User: What surface does this 94-residue minibinder cover on its target, a polyketide cyclase from Micrococcales?

Target: MTHDLSGSATVRWTTTASPERVWSVIEDGWTYAAWVVGASRVRSVDASWPAEGSDLHHSVGVWPLVRDDRTSVVEIDPSRMRIVLRARVRPFGTQLVEIEVARRTEGTMVTMREDASGGLAGLVPRPVRQVGLTARNREALHRLCLLAERETHVEEV

Starting binder: SEEEEDDAQEYRELGEEGQKQMRDLFADMLKSFIEGSEKGTLNPEKIFDTYFERLERILKSFDLSDKAKELLREVFNFVYGLLVPYFRQLAEAQ

Predicted structure:
């Protein structure tokens, strides 16, 4: 089943890193807290990550006021370098996050789409949600691409 | 899921009028950020004070549980915290 987030908050980032390097960071669930803004302390990653239905467990918030949470893969297509994650974001409940990695002539463009669903999202008008998510998700893509550009430092274990 | 159903319960404590007042609050707050950015007079602290006071009036106007009030303050702080960096980044890009 293919999820469609075309009407959601969308951000893009371009990097000189290869698409394969960017994708490898995404596939390594242990890097999650290094690039996802607001996530911390990855405690476990399913051995099957990033297979559909797999989970990783992490914290959200500012220490010591943190909550345990999990993020799940709901769709993945490695041939298209596309993944859809489901994350719980209080106060809005669950959200879907789509990341797509695309080859360019001299590097990579990464696209991230996200919208809030369920919960208290109805109290926040869509334009407000989209503006707020844009800044956070742009920073996440920036961190993801920096990790991909520094691949040798990340893989020295 | 149970999480979505639980959040819907607190959402319903507001009723239709309370929900509208919250949506209007956030829409108006965004307009204040936009106006401040366009005029070069962006003052996030003043925007916070204005809309937090409005939030507190909404919370007093409805028969809300303590849990619902706390959750609505969390929604406010979350939205405010997303808008400030966005408009500061926009100003820096100019």
């Amino acid at each position: 089943m293919t999820h469609d987030l075309s009407g959601s908050a969308t951000v893009r980032w371009t990097t000189t890193a290869s698409p394969e390097r960017v994708w490898s960071v995404i596939e390594d669930g242990w890097t999650y807290a290094a690039w996802v803004v607001g996530a911390s302390r990855v405690r476990s990653v399913d051995a099957s990550w990033p297979a559909e239905g797999s989970d990783l467990h992490h914290s959200v918030g500012v220490w010591p006021l943190v909550r345990d949470d999990r993020t799940s893969v709901v769709e993945i297509d490695p041939s298209r370098m596309r993944i859809v994650l489901r994350a719980r974001v209080r106060p809005f409940g669950t959200q879907l996050v789509e990341i797509e990695v695309a080859r360019r002539t001299e590097g990579t463009m990464v696209t991230m789409r996200e919208d809030a669903s369920g919960g208290l999202a109805g109290l926040v008008p869509r334009p407000v949600r989209q503006v707020g998510l844009t800044a956070r998700n742009r920073e996440a893509l920036h961190r993801l691409c920096l990790l991909a550009e520094r691949e040798t430092h990340v893989e020295e274990v | 899921s149970e999480e979505e159903e639980d959040d819907a319960q607190e959402y319903r404590e507001l009723g239709e009028e309370g929900q509208k007042q919250m949506r209007d609050l956030f829409a108006d707050m965004l307009k204040s950020f936009i106006e401040g950015s366009e005029k070069g007079t962006l003052n996030p602290e003043k925007i916070f004070d204005t809309y937090f006071e409005r939030l507190e009036r909404i919370l007093k106007s409805f028969d809300l549980s303590d849990k619902a009030k706390e959750l609505l303050r969390e929604v406010f702080n979350f939205v405010y915290g997303l808008l400030v960096p966005y408009f500061r980044q926009l100003a820096e890009a100019q």

Expert: It covers a largely hydrophobic stretch of loop and helix from target Gly119 to Arg136, plus a neighboring patch around Pro91 and Phe92, bordered by Arg67 and Arg90. Binder helices 1, 2 and 4 supply the contacts. All structures and binding effects here are computed, not measured. Each variant is built on and compared with the best design so far, called the template.

User: The first variant has E3S and D7W in helix 1 and F26L in helix 2. Binder Glu3 grazes target Thr94, Asp7 meets Gly119, and Phe26 rests on Leu123 and Val124. How does it compare with the template?

Expert: It is predicted to bind worse. Ser3 has no stable contact, Trp7 reaches target Arg90, Gly93 and Leu120, and Leu26 meets Val124 and Pro125. Binder positions 22 and 26 both lose target Leu123, which may matter, though no edit is isolated.

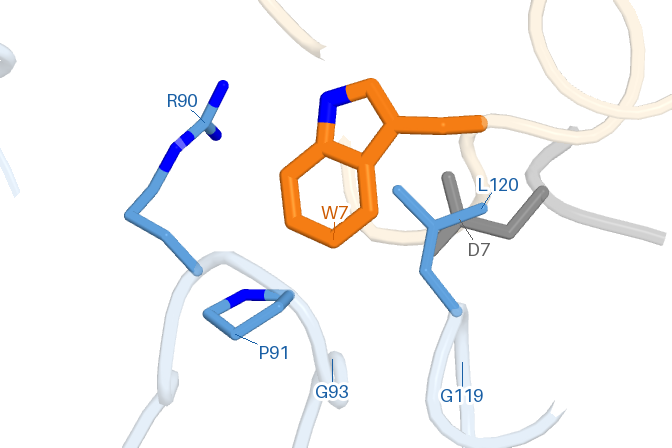
D7W near target Arg90, Gly93 and Leu120, with the old side chain gray, the new one orange and target residues blue. Throughout, dashed lines are the polar contacts of just the one model drawn; a bond that most other predictions lack is treated as absent in the text.

User: Evaluate E3D with R23Q: better, worse or equivalent? Binder Glu3 brushes target Thr94, and Arg23 in helix 2 lies against Leu123 and Pro125.

Expert: Equivalent in the predictions, so neither is kept. Asp3 grazes target Arg88, while Gln23 retains Leu123 and hydrogen-bonds to the Gly122 backbone, perhaps compensating for lost packing.

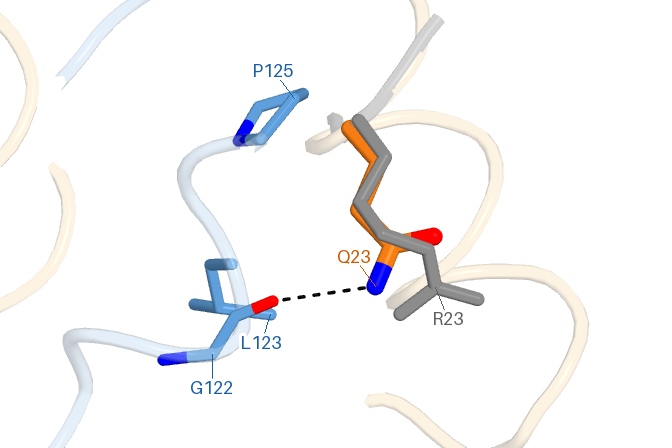
R23Q beside target Gly122, Leu123 and Pro125.

User: Would E10A, V75A and P85L hurt binding? Binder Val75 in helix 4 touches target Pro91 and Leu120, while Glu10 and Pro85 have no lasting partners.

Expert: No, they are predicted to help, and this becomes the template. Ala10 skims target Leu120, Ala75 sits against Pro91 and Phe92, and Leu85 reaches Ala135. Binder Glu3 gains a salt bridge to target Arg90, and binder Gln89 a hydrogen bond to the Ala135 backbone. Replacing proline may steady helix 4 while adding hydrophobic contact, but the credit cannot be divided.

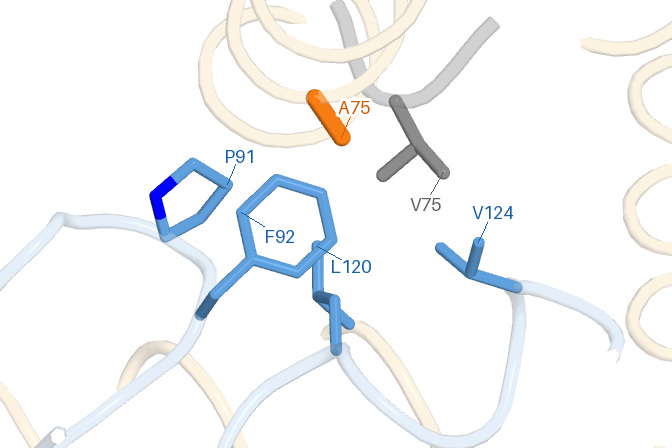
V75A among target Pro91, Phe92 and Leu120.

User: Is Y86I a favorable edit? Binder Tyr86 in helix 4 lies on target Val131 and Ala135.

Expert: No, it is predicted to be strongly unfavorable. Ile86 keeps target Val131 but trades Ala135 for Gly132. A short, branched side chain probably cannot reproduce the fit of tyrosine against this target helix.

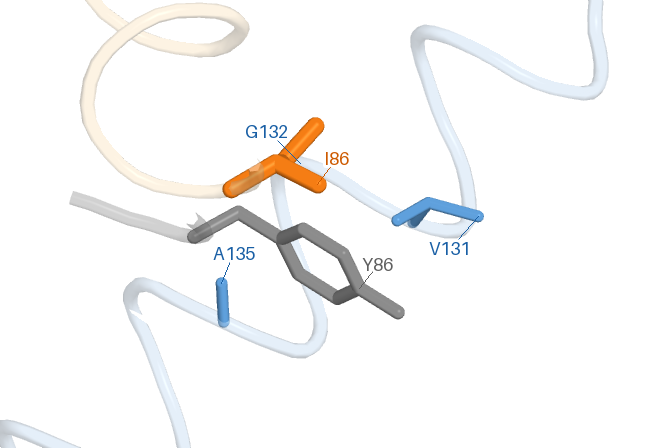
Y86I facing target Val131, Gly132 and Ala135.

User: Is the variant with E3D and D6E a better binder than the template? In helix 1, Glu3 forms a salt bridge with target Arg90, which Asp6 only grazes.

Expert: Yes, it is the better binder as modelled, and both edits carry forward. Asp3 pairs with target Arg67 and Arg90, Glu6 also pairs with Arg90, and binder Tyr86 adds target Thr134. Charge is unchanged, so the gain probably comes from where the carboxylates sit.

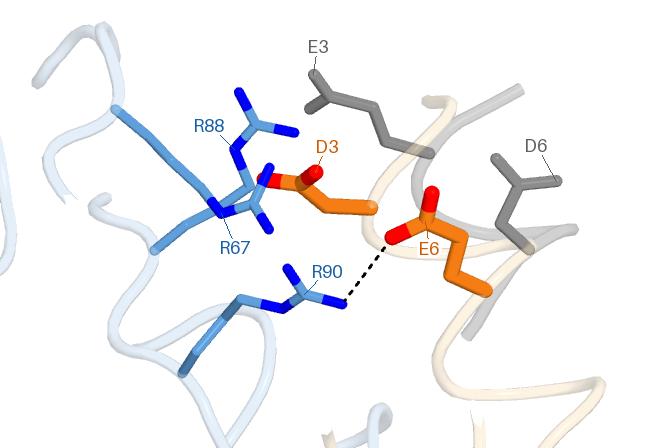
E3D and D6E near target Arg67, Arg88 and Arg90.

User: Binder Tyr11 in helix 1 covers target Leu120, Gly122 and Leu123, and Leu30 in helix 2 covers Pro127, Val128 and Val131. How does binding compare after Y11E and L30F?

Expert: Predicted binding is comparable, so the template stays. Glu11 keeps only target Leu120, and Phe30 keeps Val128 and Val131. Either both positions are tolerant or the effects cancel.

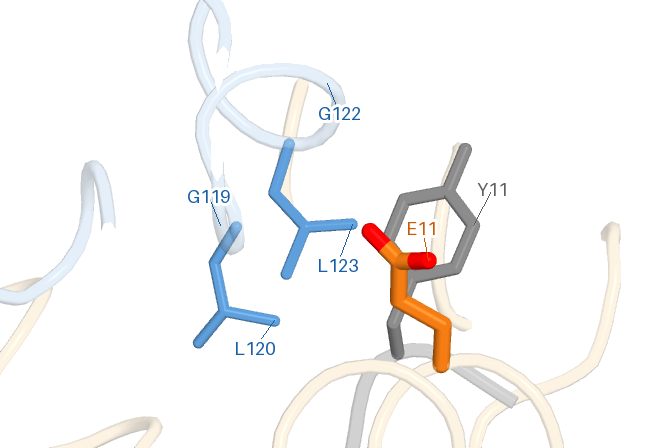
Y11E beside target Leu120, Gly122 and Leu123.

User: Are D3E, A75L and F78I together better, worse or equivalent? Binder Asp3 pairs with target Arg67 and Arg90, Ala75 now just skims Pro91 and Leu120, and Phe78 in helix 4 contacts Val89, Pro91 and Phe92.

Expert: Equivalent by prediction, and none is adopted. Glu3 loses its salt bridges and approaches the like-charged target Asp69. Leu75 reaches target Phe92, Leu123 and Val124, while Ile78 lightly touches Arg90, Pro91 and Phe92. Gains in nonpolar fit might be offset by poorer charge pairing.

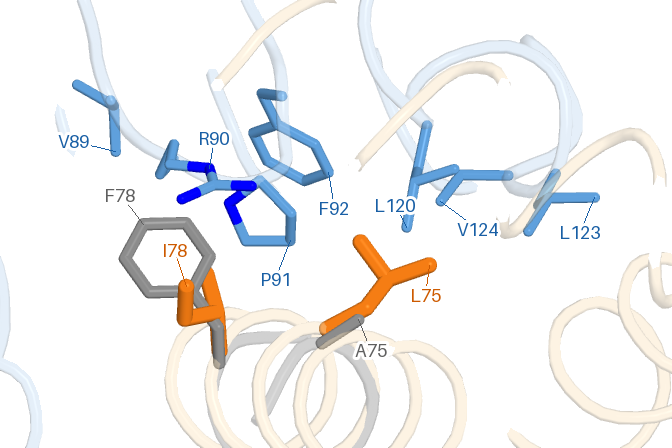
A75L and F78I near target Pro91, Phe92, Leu123 and Val124.

User: Would F78Q, L82M and Y86Q, all in helix 4, hurt? Binder Phe78 meets target Val89, Pro91 and Phe92; Leu82 meets Gly132 and Arg136; and Tyr86 meets Val131, Thr134 and Ala135.

Expert: Yes, they are predicted to hurt. Gln78 touches target Phe92 and hydrogen-bonds to the Arg90 backbone, Met82 keeps the same partners, and Gln86 loses Thr134. Placing two polar amides against mostly nonpolar surface is a plausible cost.

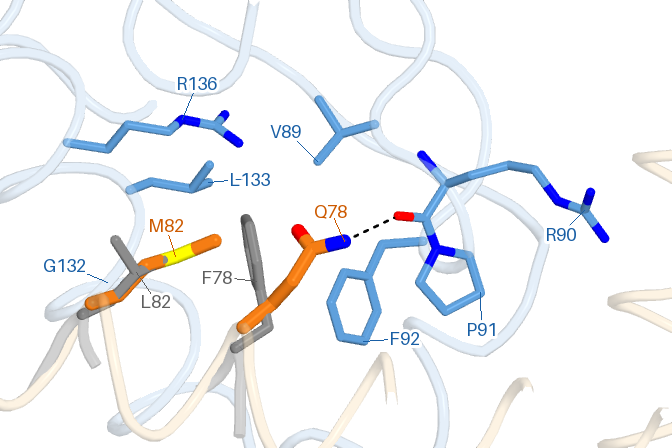
F78Q and L82M with target Arg90, Phe92, Gly132 and Arg136.

User: Is R23T favorable? Binder Arg23 runs alongside target Leu123 and Pro125.

Expert: It is predicted to be neutral, leaving the template unchanged. Thr23 keeps only target Pro125, suggesting that the long arginine contributes little through Leu123.

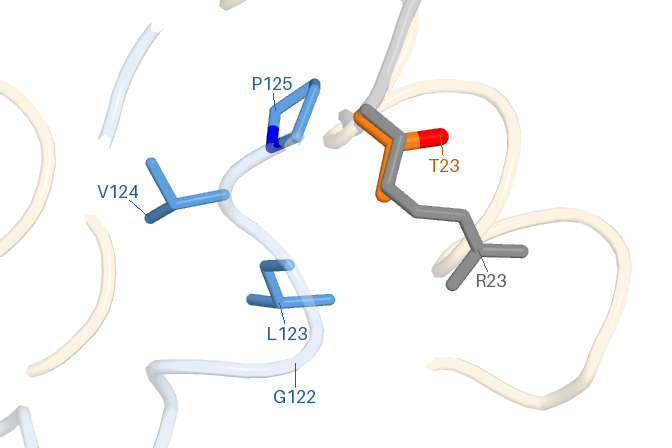
R23T next to target Leu123 and Pro125.

User: Does L14V with E74Q make a better binder? Binder Leu14 in helix 1 contacts target Leu123, and Glu74 in helix 4 brushes Leu65.

Expert: No, it is computed to be on par with the template. Val14 loses regular contact, Gln74 settles on target Pro91, and binder Val79 picks up target Val124. These small shifts may balance out.

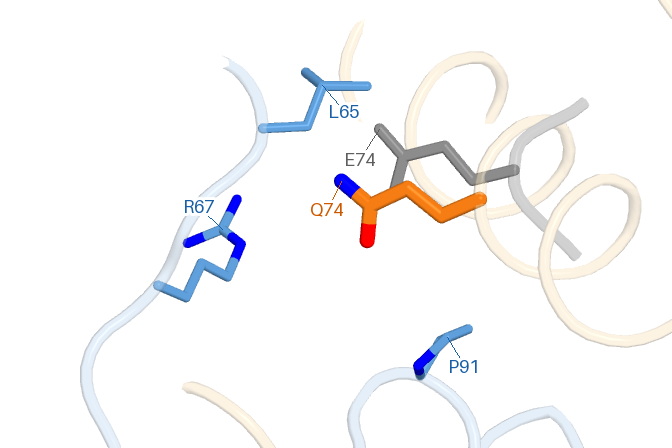
E74Q among target Leu65, Arg67 and Pro91.

User: How does the binder compare after L72K, Y86W and Q89Y in helix 4? Its Leu72 grazes target Leu120 and Leu123, and its Tyr86 covers Val131, Thr134 and Ala135. Its Gln89 touches Ala135 and Arg138 and hydrogen-bonds to the Ala135 backbone.

Expert: It is predicted to bind far worse. Lys72 meets target Leu123 and Trp86 keeps all three partners, but Tyr89 disengages. The lost hydrogen bond, a charge beside hydrophobic surface and tryptophan's bulk could each contribute.

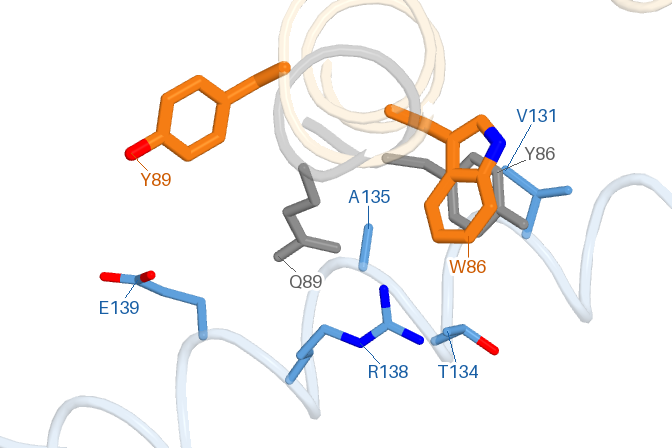
Y86W and Q89Y along target Val131, Thr134, Ala135 and Arg138.

User: Evaluate Y11I, F26V and E74M: better, worse or equivalent? Binder Tyr11 contacts target Leu120, Gly122 and Leu123; Phe26 contacts Leu123 and Val124; and Glu74 skims Leu65.

Expert: Equivalent, as modelled. Ile11 retains both target leucines, Val26 shifts to Pro125 and Val128, and Met74 lies against Leu65 and Arg90. This surface seems to accept several nonpolar arrangements.

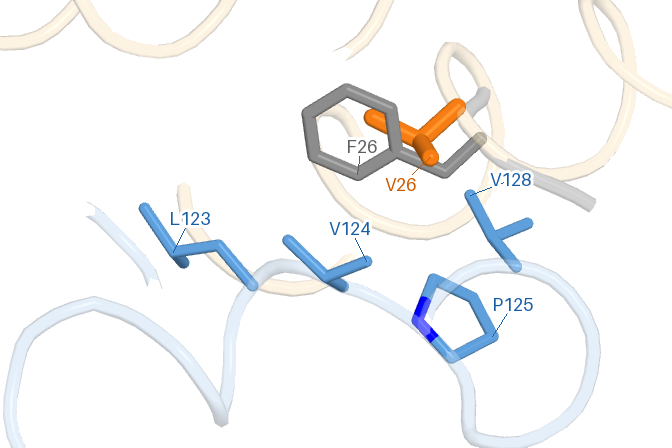
F26V beside target Leu123, Val124, Pro125 and Val128.

User: Would D7H and R23L weaken binding? Binder Asp7 now forms a salt bridge with target Arg90, and Arg23 touches Leu123 and Pro125.

Expert: No real effect is expected. His7 moves to target Gly119 and Leu120, and Leu23 adds Val124. Binder positions 6 and 7 both lose their salt bridges, which the added packing may make up for.

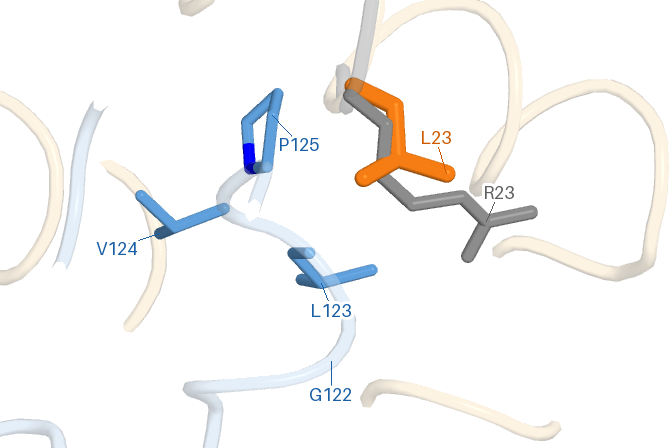
R23L against target Leu123, Val124 and Pro125.

User: Is F78I favorable on its own? Binder Phe78 rests on target Val89, Pro91 and Phe92.

Expert: Yes, it is predicted to be favorable, and it joins the template. Ile78 touches only target Phe92, so the contacts do not explain the gain. The earlier tie involving F78I suggests that D3E, A75L or both cancel its benefit.

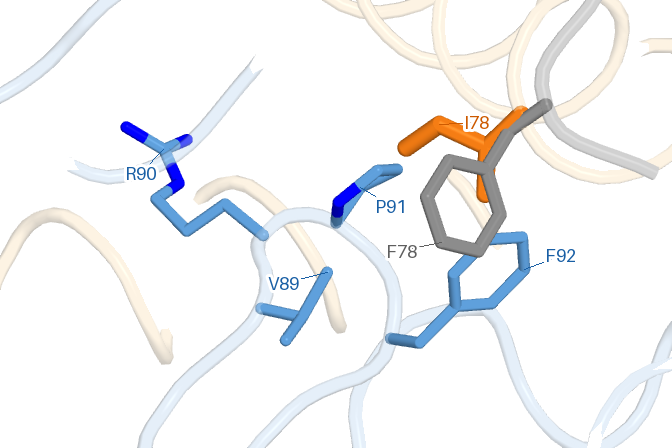
F78I near target Val89, Pro91 and Phe92.

User: How does binding compare following D7N, A27L and L72Y? Binder Asp7 pairs with target Arg90 and touches Pro91, Ala27 in helix 2 grazes Pro125 and Val128, and Leu72 contacts Leu120.

Expert: It is comparable in the predictions, so the template stands. Asn7 hydrogen-bonds to the target Pro91 backbone and meets Gly119 and Leu120. Leu27 remains marginal, and Tyr72 adds target Leu123. The new contacts may merely replace the lost salt bridge and packing lost elsewhere in helix 1.

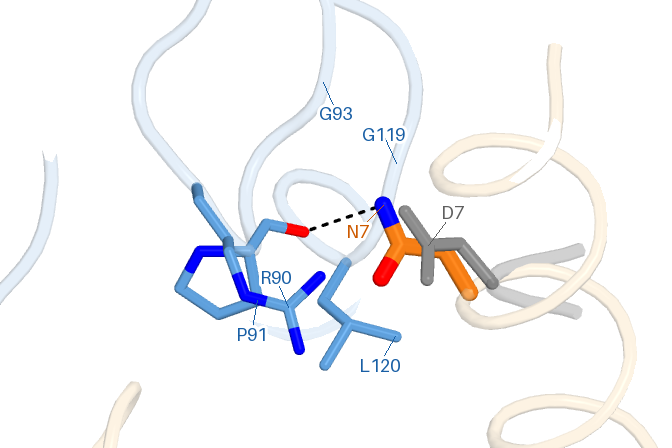
D7N among target Arg90, Pro91, Gly119 and Leu120.

User: Is the variant with E6D, N77Y and Q89L a better binder? Binder Glu6 pairs with target Arg90, Asn77 in helix 4 has no regular partner, and Gln89 hydrogen-bonds to Ala135 and touches Arg138.

Expert: No, it is predicted to be poorer. Asp6 keeps the salt bridge and Tyr77 finds target Leu65, but Leu89 only brushes Ala135. A leucine side chain cannot hydrogen-bond, making Q89L a likely contributor, though it is not isolated.

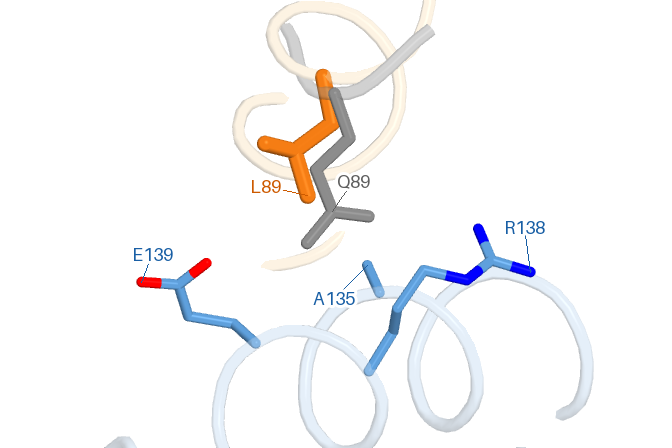
Q89L beside target Ala135, Arg138 and Glu139.

User: Would E6D, D7Y and Y11L hurt? Binder Glu6 and Asp7 pair with target Arg90, Asp7 also touches Pro91, and Tyr11 covers Leu120, Gly122 and Leu123.

Expert: No, the predictions show little change. Asp6 disengages, Tyr7 spreads over target Arg90, Pro91, Gly93, Gly119 and Leu120, and Leu11 keeps both leucines. That broad contact, plus a new salt bridge from binder Glu70 to target Arg90, may compensate for the lost ion pairs.

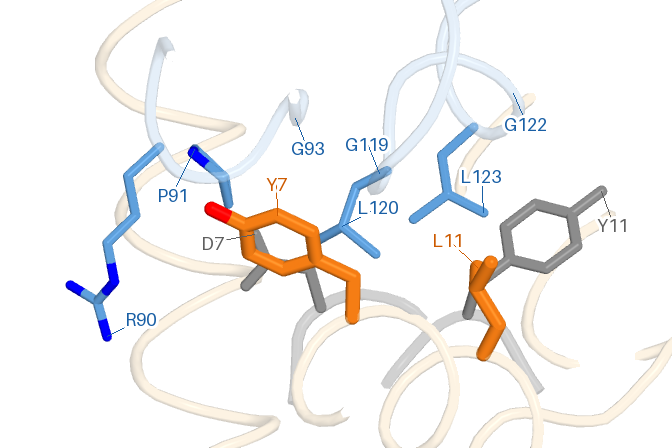
D7Y and Y11L near target Arg90, Pro91, Leu120 and Leu123.

User: Which design is best overall, and what does this target want from a binder?

Expert: The best carries E3D, D6E, E10A, V75A, F78I and P85L. It is predicted to bind far better than the start, with a confidently modelled interface.

Final binder: SEDEEEDAQAYRELGEEGQKQMRDLFADMLKSFIEGSEKGTLNPEKIFDTYFERLERILKSFDLSDKAKELLREAFNIVYGLLVLYFRQLAEAQ

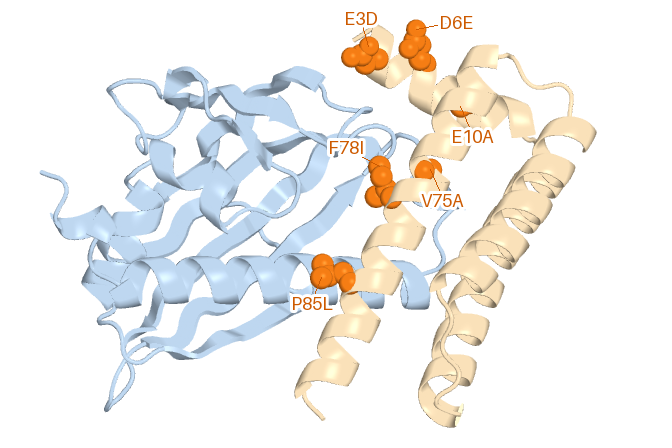
The final complex, with the target pale blue, the binder pale orange and side chains that differ from the start as orange spheres.

The predictions favor a hydrophobic center with well-placed polar groups at its edges. At one edge, binder Asp3, Glu6 and Asp7 surround target Arg90, and side-chain length appears to matter, although position 7 also accepts uncharged replacements in combination. At the other, binder Gln89 hydrogen-bonds to the target Ala135 backbone, and both variants that replace it, alongside other edits, fare worse.

Between them, the predictions favor binder Ala75 and Ile78 against target Phe92, and binder Leu82, Leu83, Leu85 and Tyr86 along the target helix from Val131 to Arg136. Single edits support Ile78 and Tyr86 most directly. Binder positions 11, 14, 23, 26 and 30 cover the target from Leu120 to Val128 and appear more forgiving.

The clearest edit to avoid is Y86I. Evidence from combined edits also argues for caution with glutamine at binder position 78 or 86, tryptophan at 86, lysine at 72, and anything that removes the hydrogen bond at 89.